A nanobody against the head-to-tail stopper of Actinomycetes

The starting design was a nanobody that met its target, the head-to-tail stopper of Actinomycetes, with all three CDR loops and part of its framework. Every structure here was modeled, and every binding outcome is a prediction drawn from those models, not a measurement. Residues are numbered sequentially along each chain, without an antibody numbering scheme.

Target sequence (possibly one domain of the protein): MTEPLPGWCTPHSVTVEMHEGAGAYGDTYSAPVALACWRKETRQLVRDKNGDEVVSEAQLRLRPDEEGRDVEALFVPDSRVTLDSGRITYVIGAGRRDGLGFWDHVEVTLQ

Starting nanobody: QVQLQESGGGLVQAGGSLRLSCAASGNIDDLYLLGWYRQAPGKEREFVAAINNEGRTAYADSVKGRFTISRDNAKNTVYLQMNSLKPEDTAVYYCASIFDGYWGQGTQVTVSS

A model of the two together, with the target as the first chain:
């Protein structure tokens, strides 16, 4: 049985609004969801959903489950993320990282 | 990229002590949560202990009270003090950067009866 990350491993917070699609007046987003996370602000080359190399300026690590919700599913590409600084950014990609059966987590790459 | 190099393994009698070291280098943000795992022959790799950059720790139940994890942030080095060793502690011990999934190559600890 996998244990959730301890609270001291997720001292930061973000708000995510899942990208739902594009409409006539711009993109549409879900209601915001606040999540505890660990935020790293580092420039990394990553691959986007199309396989192109892009620069990520911030990355998140989060618990994979929040009240029964699949956290990874909230971070589809182009979802809107508000950092605890107030800065708004967008999801490049998300994936699970294996904590060797102990502290599995989700990694999210942000613009 | 993170590089992790373990040292301090060896052969010790039951009841003895060893101190493992893990020298870490690379992107400092990848060194937030460091720890030790171990793998005995024929078994899956298992969690032993973890420490964050502020000194907060967690331990597997099987090692609580016998093992102590510590770190020296100035040297980017993590230590595992192993006391009251038992034959069941025989394993290859791996240092890990837990959030980013980086591993060292491991150091053998063998505890004889």
């Amino acid at each position: 049985m996998t244990e959730p990350l301890p609270g001291w491993c997720t001292p930061h917070s973000v708000t995510v609004e899942m990208h739902e699609g594009a409409g006539a007046y711009g993109d549409t987003y879900s209601a915001p969801v606040a999540l505890a996370c660990w935020r790293k602000e580092t420039r990394q080359l990553v691959r986007d959903k199309n396989g192109d190399e892009v620069v990520s300026e911030a990355q998140l690590r989060l618990r994979p489950d929040e009240e029964g919700r699949d956290v990874e599913a909230l971070f589809v590409p182009d979802s809107r993320v508000t950092l605890d600084s107030g800065r708004i950014t967008y999801v490049i990609g998300a994936g699970r990282r294996d904590g060797l059966g102990f502290w599995d987590h989700v990694e999210v790459t942000l613009q | 990229q993170v590089q992790l190099q373990e040292s301090g393994g060896g052969l010790v009698q039951a009841g003895g002590s060893l101190r493992l070291s893990c020298a870490a280098s690379g992107n400092i943000d990848d060194l937030y949560l460091l720890g030790w795992y171990r793998q005995a022959p024929g078994k899956e790799r298992e969690f032993v202990a973890a420490i964050n950059n502020e000194g907060r720790t967690a331990y597997a139940d099987s090692v609580k009270g016998r093992f102590t994890i510590s770190r020296d942030n100035a040297k980017n080095t993590v230590y595992l003090q192993m006391n009251s060793l038992k034959p069941e502690d025989t394993a290859v011990y791996y240092c890990a950067s837990i959030f980013d999934g980086y591993w060292g190559q491991g150091t053998q600890v063998t505890v004889s009866s």

The binder's Y32, L33, N52 and R56 gathered around W8, in a short helix of the target. Binder residues Y37, F47, A50, A58 and I98 lay against a target loop carrying L100, F102 and W103. In CDR3, F99 rested among the target's L5, W38, R61 and H105, and its backbone hydrogen-bonded to R61. The binder's D30 formed a salt bridge with target K40, and its D100 with both K40 and R61. All mutations below were in the binder.

The first variant, A50→Q + F99→S, was computed to be strongly unfavorable. A50 had sat against target W103, and F99 among the side chains around target W38. No reliable complex emerged, so the new contacts were unknown. Glutamine may have crowded the first site, or serine left the second unfilled.

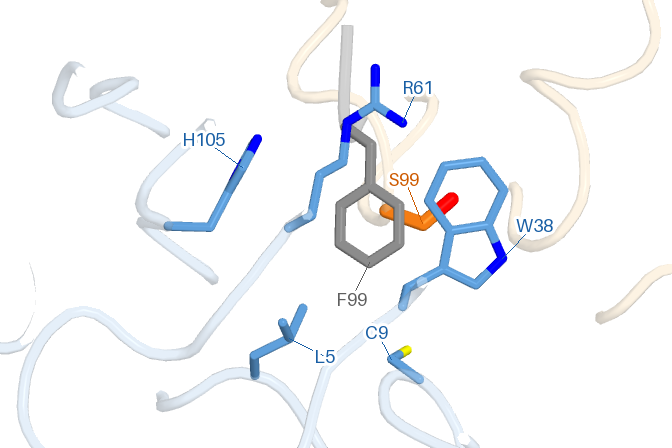
F99→S beside target L5, W38, R61 and H105, with the old side chain gray, the new one orange and target residues blue. Here and below, any dashes link polar atoms that lie close in one sampled model; a bond that most other predictions lack is treated as absent in the text.

Y32→L + F99→L made no appreciable difference to the prediction. L32 kept contact with target W38 but lost the tyrosine's hydrogen bond to the backbone of target W8, while the binder's N52 gained such a bond. L99 gave up W38 but retained the other partners of F99. Neither aromatic ring seemed indispensable, and the starting design was kept.

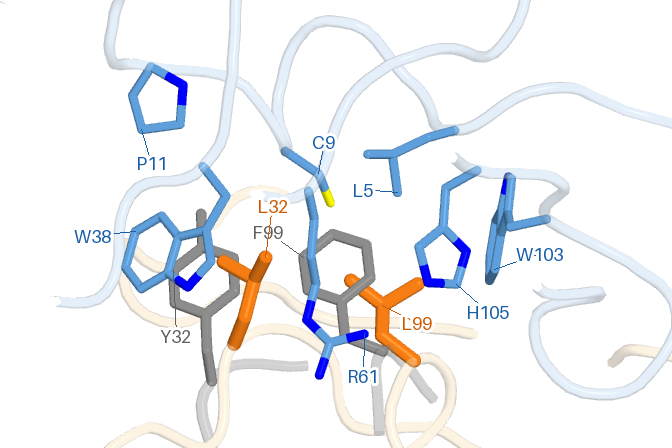
F99→L and Y32→L near target L5, C9, P11, W38 and R61.

A predicted loss followed D29→N + L33→Y, and the variant could not be placed with confidence. D29 had touched target K40, and L33 had nestled among target W8, C9 and W103. Removing a negative charge near lysine could have hurt, as could bringing a hydroxyl into a nonpolar cluster.

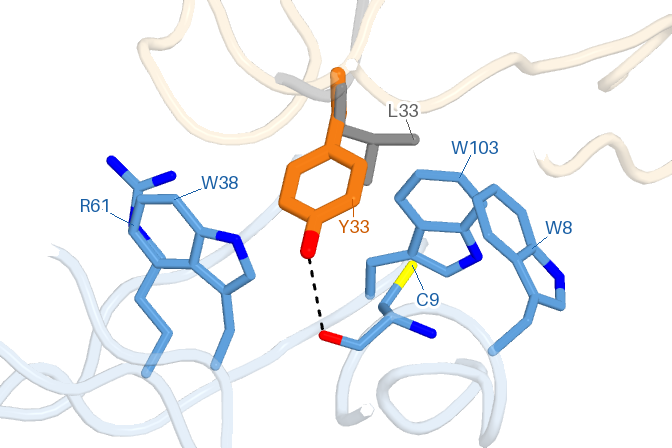
L33→Y among target W8, C9 and W103.

L33→F + R56→D was computed to be about neutral and was not retained. F33 still met target W8 and C9 but exchanged target W103 for W38, while the binder's F99 made the opposite exchange. D56 lay against W8 as the arginine had, suggesting that this contact did not depend on a positive charge.

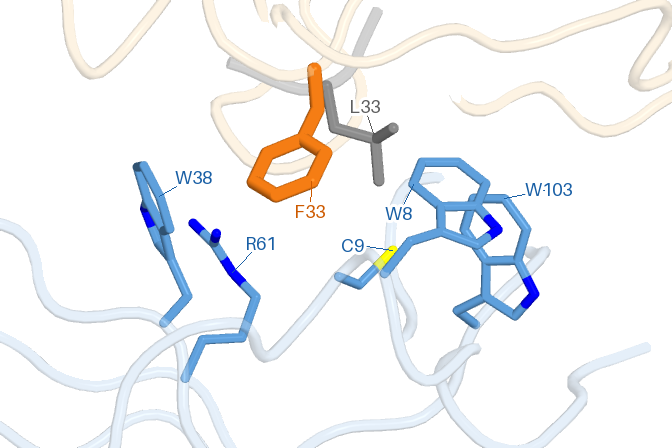
L33→F with target W8, C9, W38 and W103.

F99→L + D100→S brought a large predicted gain and became the best design so far. L99 held target W38 and R61, including the backbone hydrogen bond to R61. S100 surrendered the aspartate's salt bridges and only grazed target W38 and K40. Elsewhere, the backbone of binder D29 bonded to W38, binder Y32 moved from W38 to target P11, and binder Y37 bonded to the backbone of target L100. Salt bridges must repay the cost of stripping water from their charges, and these may have been worth less than a better seating of the loops. Neither mutation was tested alone, so the credit belonged to the pair.

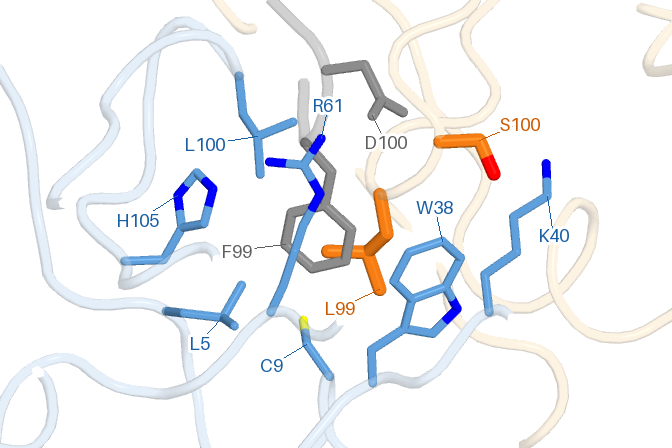
F99→L and D100→S near target W38, K40 and R61.

On this new background, S100→P produced a large predicted loss, with no dependable binding geometry. Because the serine had scarcely met the target, lost contacts were an unlikely cause. Proline restricts the backbone and lacks an amide hydrogen, so it may have distorted CDR3 next to L99.

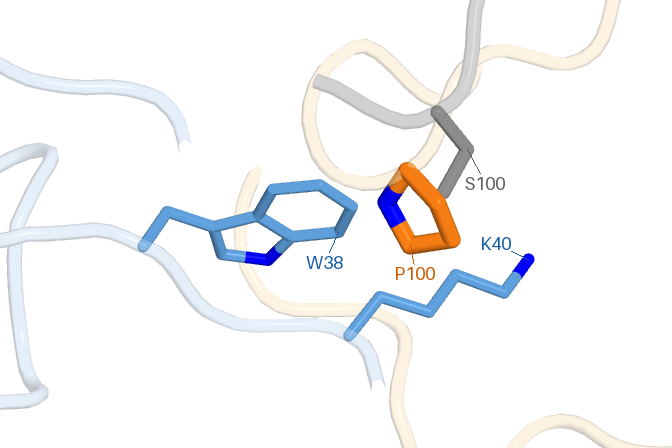
S100→P near target W38 and K40, with the variant laid onto the earlier design's pose.

L33→F + A50→F was computed to be highly unfavorable, and the model settled on no convincing complex. Both original residues had touched target W103, so two added rings may have overfilled the space around it. The earlier tolerance of F33 cast more suspicion on position 50, although that had been in a different background.

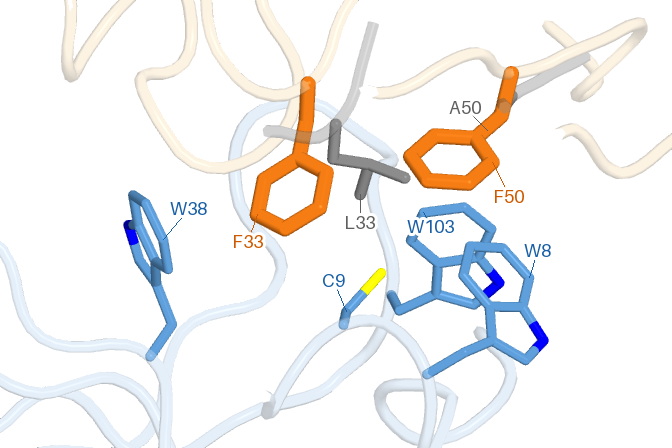
L33→F and A50→F around target W8, C9 and W103.

D29→E + A58→Y gave a predicted loss. The binder shifted, and E29 reached target K40 and E41, bonding to the backbone of E41 in place of the old link to W38. Y58 touched target W8 but not W103, whereas alanine had touched both. Binder Y32 lost its hydrogen bond to W8, and both it and L33 left target C9. The fresh contacts apparently did not make up for this disturbance of CDR1.

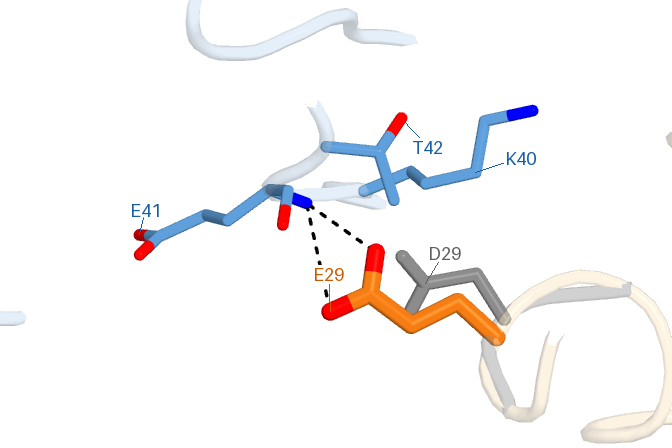
D29→E near target K40, E41 and T42, with the old binder laid onto the new pose.

N27→T + L33→I was also computed to be unfavorable. T27 lost only a faint contact with target K40, and I33 kept the leucine's partners, target W8, C9 and W103. The contacts did not explain the result, though isoleucine's branching close to the backbone may have fitted less well.

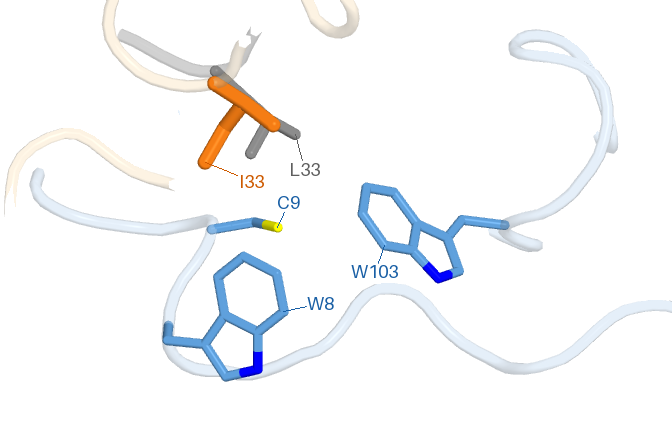
L33→I against target W8, C9 and W103.

With Y32→V + A50→V came a large predicted loss and no trustworthy pose. Y32 had bonded to the backbone of target W8 and covered C9 and P11, a span that valine probably could not match. Valine also added bulk where A50 met target W103. All the enlargements at position 50 had fared badly, but always alongside another mutation.

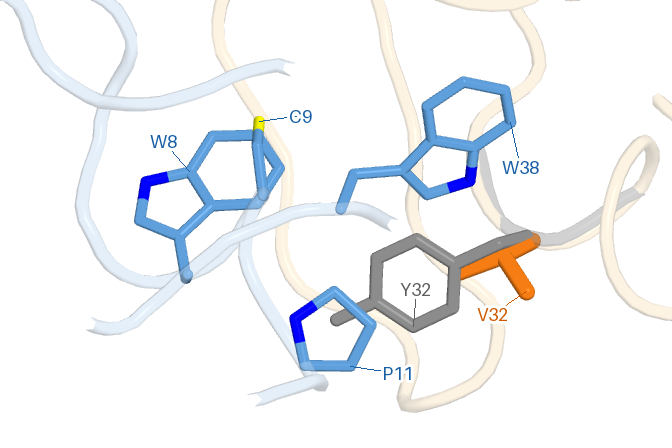
Y32→V near target W8, C9, P11 and W38, with the variant laid onto the earlier design's pose.

N52→R + L99→G was computed to be very unfavorable, leaving the binder's placement uncertain. N52 had lain against target W8 and bonded to its backbone, a short-range role that a long arginine may have been unable to fill. Glycine removed the side chain that had met target W38 and R61, and could also have loosened CDR3.

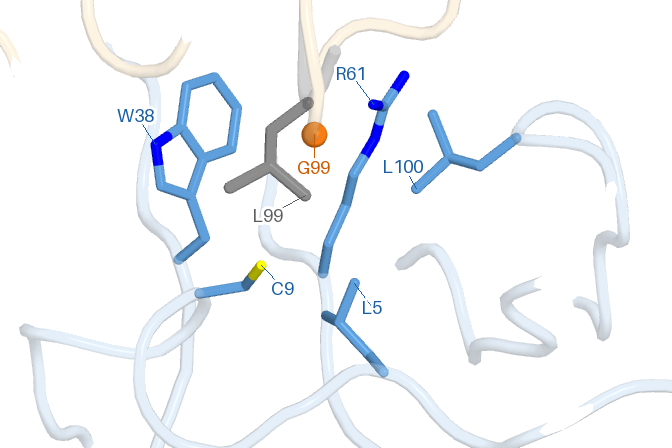
L99→G beside target W38 and R61.

Y32→F + Y102→L yielded a predicted gain and replaced the best design so far. Without the hydroxyl, F32 lost the hydrogen bond to target W8, but its ring remained against C9 and P11 and also reached W38. The binder's Y102 had only brushed target K40, and L102 made no lasting contact. Nonpolar coverage at position 32 therefore seemed to matter more than the hydrogen bond, although the mutation at 102 might have contributed by reshaping CDR3.

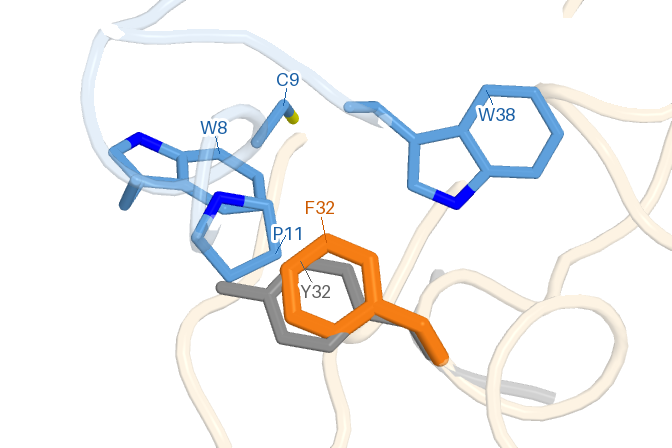
Y32→F beside target W8, C9, P11 and W38.

The single mutation L99→Y resulted in a predicted loss. Tyrosine kept the leucine's contacts, added target L5 and H105, and bonded to the backbone of target C9. Yet binder D29 lost its hydrogen bond to target W38, and binder Y37 lost its bond to target L100. Both bonds had also been absent with phenylalanine at 99, suggesting that a ring here gathered local contacts at the expense of the wider fit.

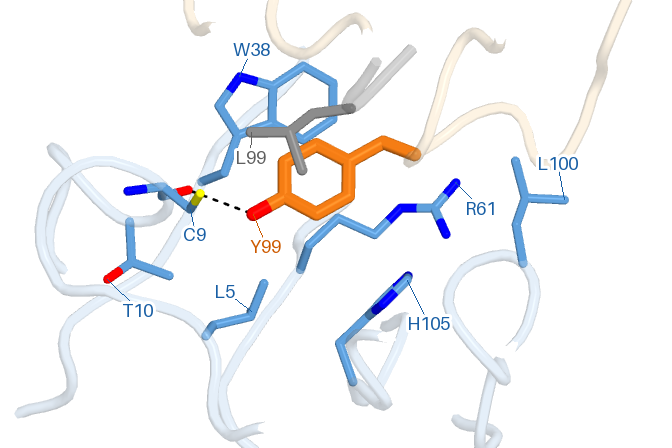
L99→Y among target L5, C9, W38, R61 and H105.

D29→S + I98→Y was computed to be strongly unfavorable. I98 had been in slight contact with target L100, whereas Y98 pressed against target F102 and W103, and the binder moved. S29 no longer engaged target W38, binder D30 lost its salt bridge to target K40, and binder F32 left target P11. Binder R45 bonded to the backbone of target L100 in place of Y37. The new pose appeared to sacrifice much of the hold made by CDR1.

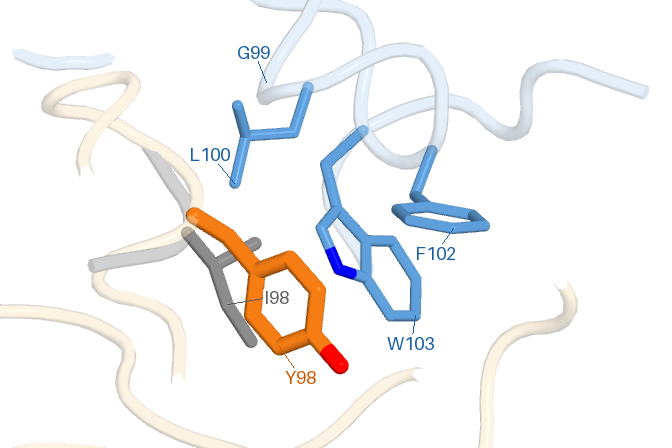
I98→Y near target L100, F102 and W103, with the old binder laid onto the new pose.

For L33→R + Y59→F, the predicted loss was large and no credible complex formed. Y59 had made no steady contact with the target, while L33 had sat against target C9 and W103. Placing a charge in that nonpolar site was the likelier cause.

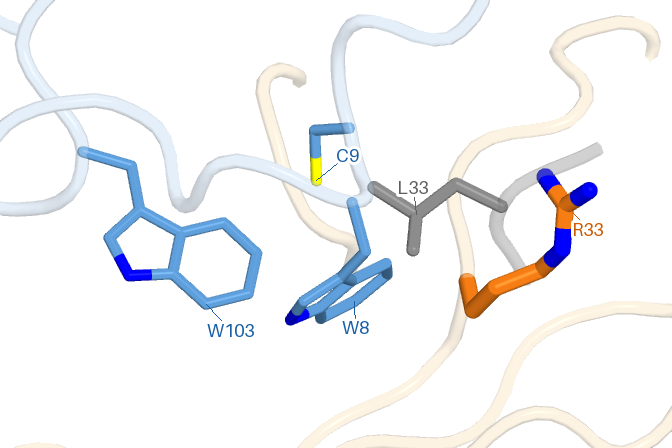
L33→R near target W8, C9 and W103.

D29→L + A58→S likewise gave a large predicted loss, without a well-defined pose. D29 had bonded to target W38 through its backbone, which leucine could in principle also do, but the aspartate may have helped shape the loop or complement nearby K40. Serine added a hydroxyl where A58 had met target W8 and W103. The two effects could not be separated.

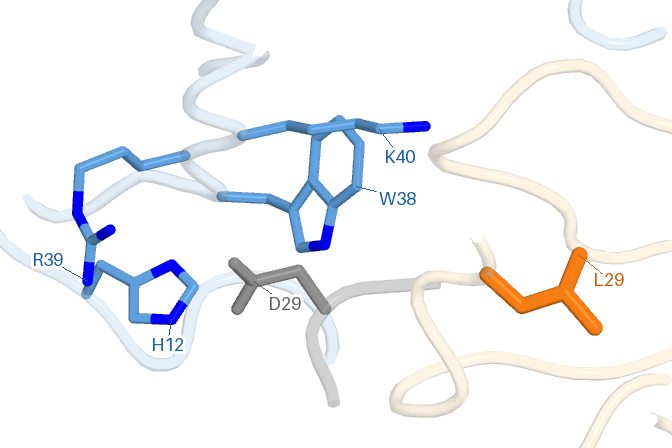
D29→L near target H12, W38, R39 and K40, with the variant laid onto the earlier design's pose.

A58→R was computed to be favorable and became the best design so far. Arginine preserved the alanine's contacts with target W8 and W103, extended them to target F102, and formed a salt bridge with target E3. Binder Y37 also gained contact with target G101. A long, flexible side chain with a flat, charged tip probably suited this site because it could lie along the aromatic rings and still reach the acid, a pairing unavailable to tyrosine or serine.

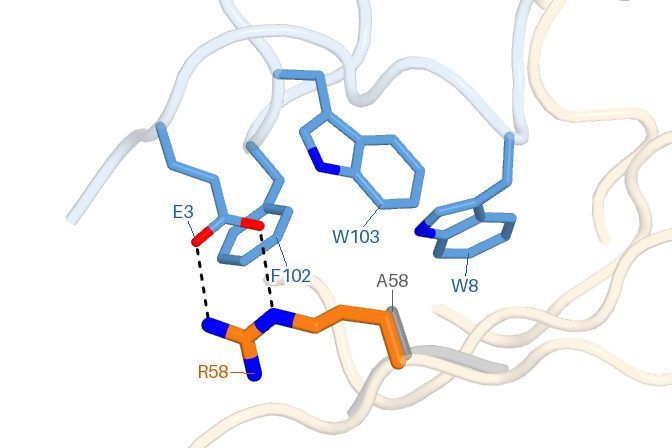
A58→R with target E3, W8, F102 and W103.

N52→Y + S100→Y led to a large predicted loss, and the complex could no longer be modeled reliably. The mutations replaced the asparagine bonded to the backbone of target W8 and the serine that skirted target W38, K40 and R61. Either site may have lacked room for a ring.

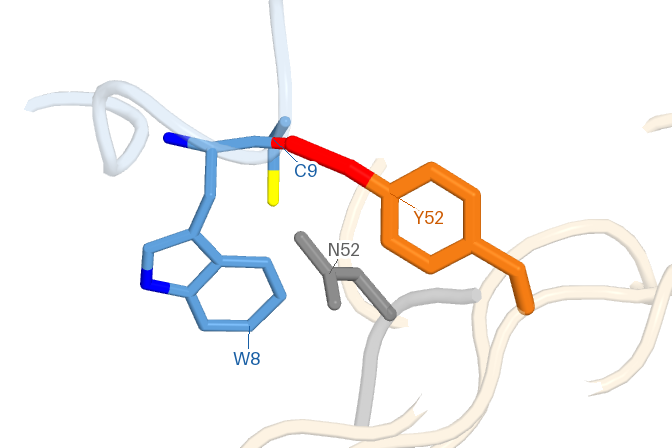
N52→Y beside target W8 and C9.

I28→S left the prediction essentially unchanged and was not carried forward. Neither side chain made a persistent contact with the target, consistent with a position outside the interface.

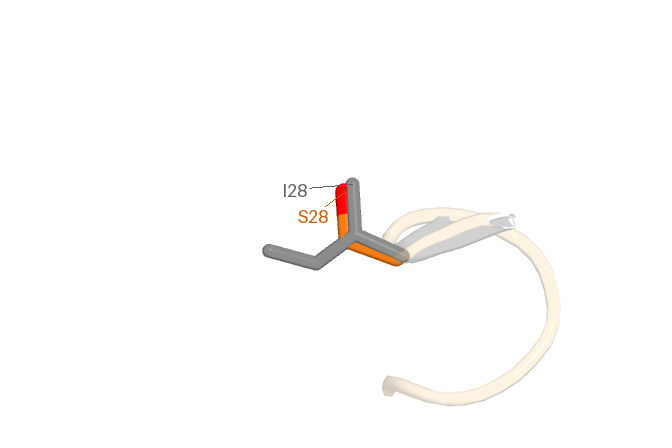
I28→S, with no target residue close enough to be drawn.

The best design overall carried Y32→F + A58→R + F99→L + D100→S + Y102→L. It represented a large predicted gain over the start, and its interface was modeled with confidence.

Final nanobody: QVQLQESGGGLVQAGGSLRLSCAASGNIDDLFLLGWYRQAPGKEREFVAAINNEGRTRYADSVKGRFTISRDNAKNTVYLQMNSLKPEDTAVYYCASILSGLWGQGTQVTVSS

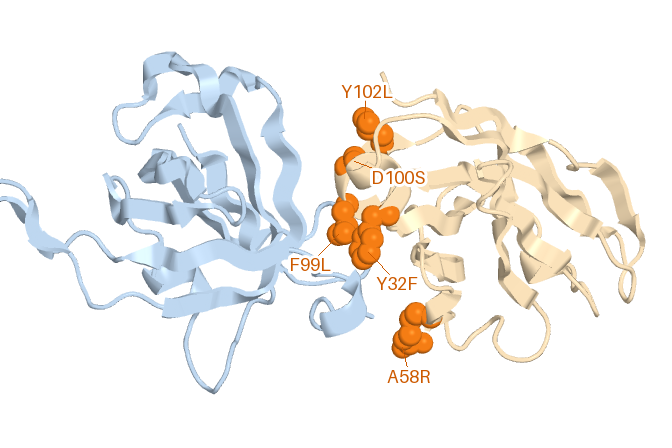
The whole final complex, with the target pale blue, the binder pale orange and the side chains that differ from the start as orange spheres.

The predictions favored a binder that fitted closely around the target's W8, W38 and W103 without crowding them. In CDR1, that meant nonpolar side chains: F32 over target C9 and P11, and L33 among target W8, C9 and W103. Beside them, D29 bonded to target H12 and W38, and D30 paired with target K40. In CDR2, the favored arrangement was a small residue at 50, asparagine at 52 to bond to the backbone of target W8, and arginine at 58 to cross the aromatic patch to target E3. Framework residues Y37 and F47, with I98, held the target loop from L100 to W103. CDR3 did best with leucine at 99, against target W38 and R61, followed by a small, uncharged serine.

The clearest things to avoid were tyrosine at 99 and proline at 100, each computed to be unfavorable alone. Paired mutations also argued, less directly, against bulk at 50, 52, 98 and 100, a charge or hydroxyl at 33, serine or glycine at 99, and replacing D29. Added contacts were not in themselves a predicted gain, and the models favored those that left the rest of the interface in place.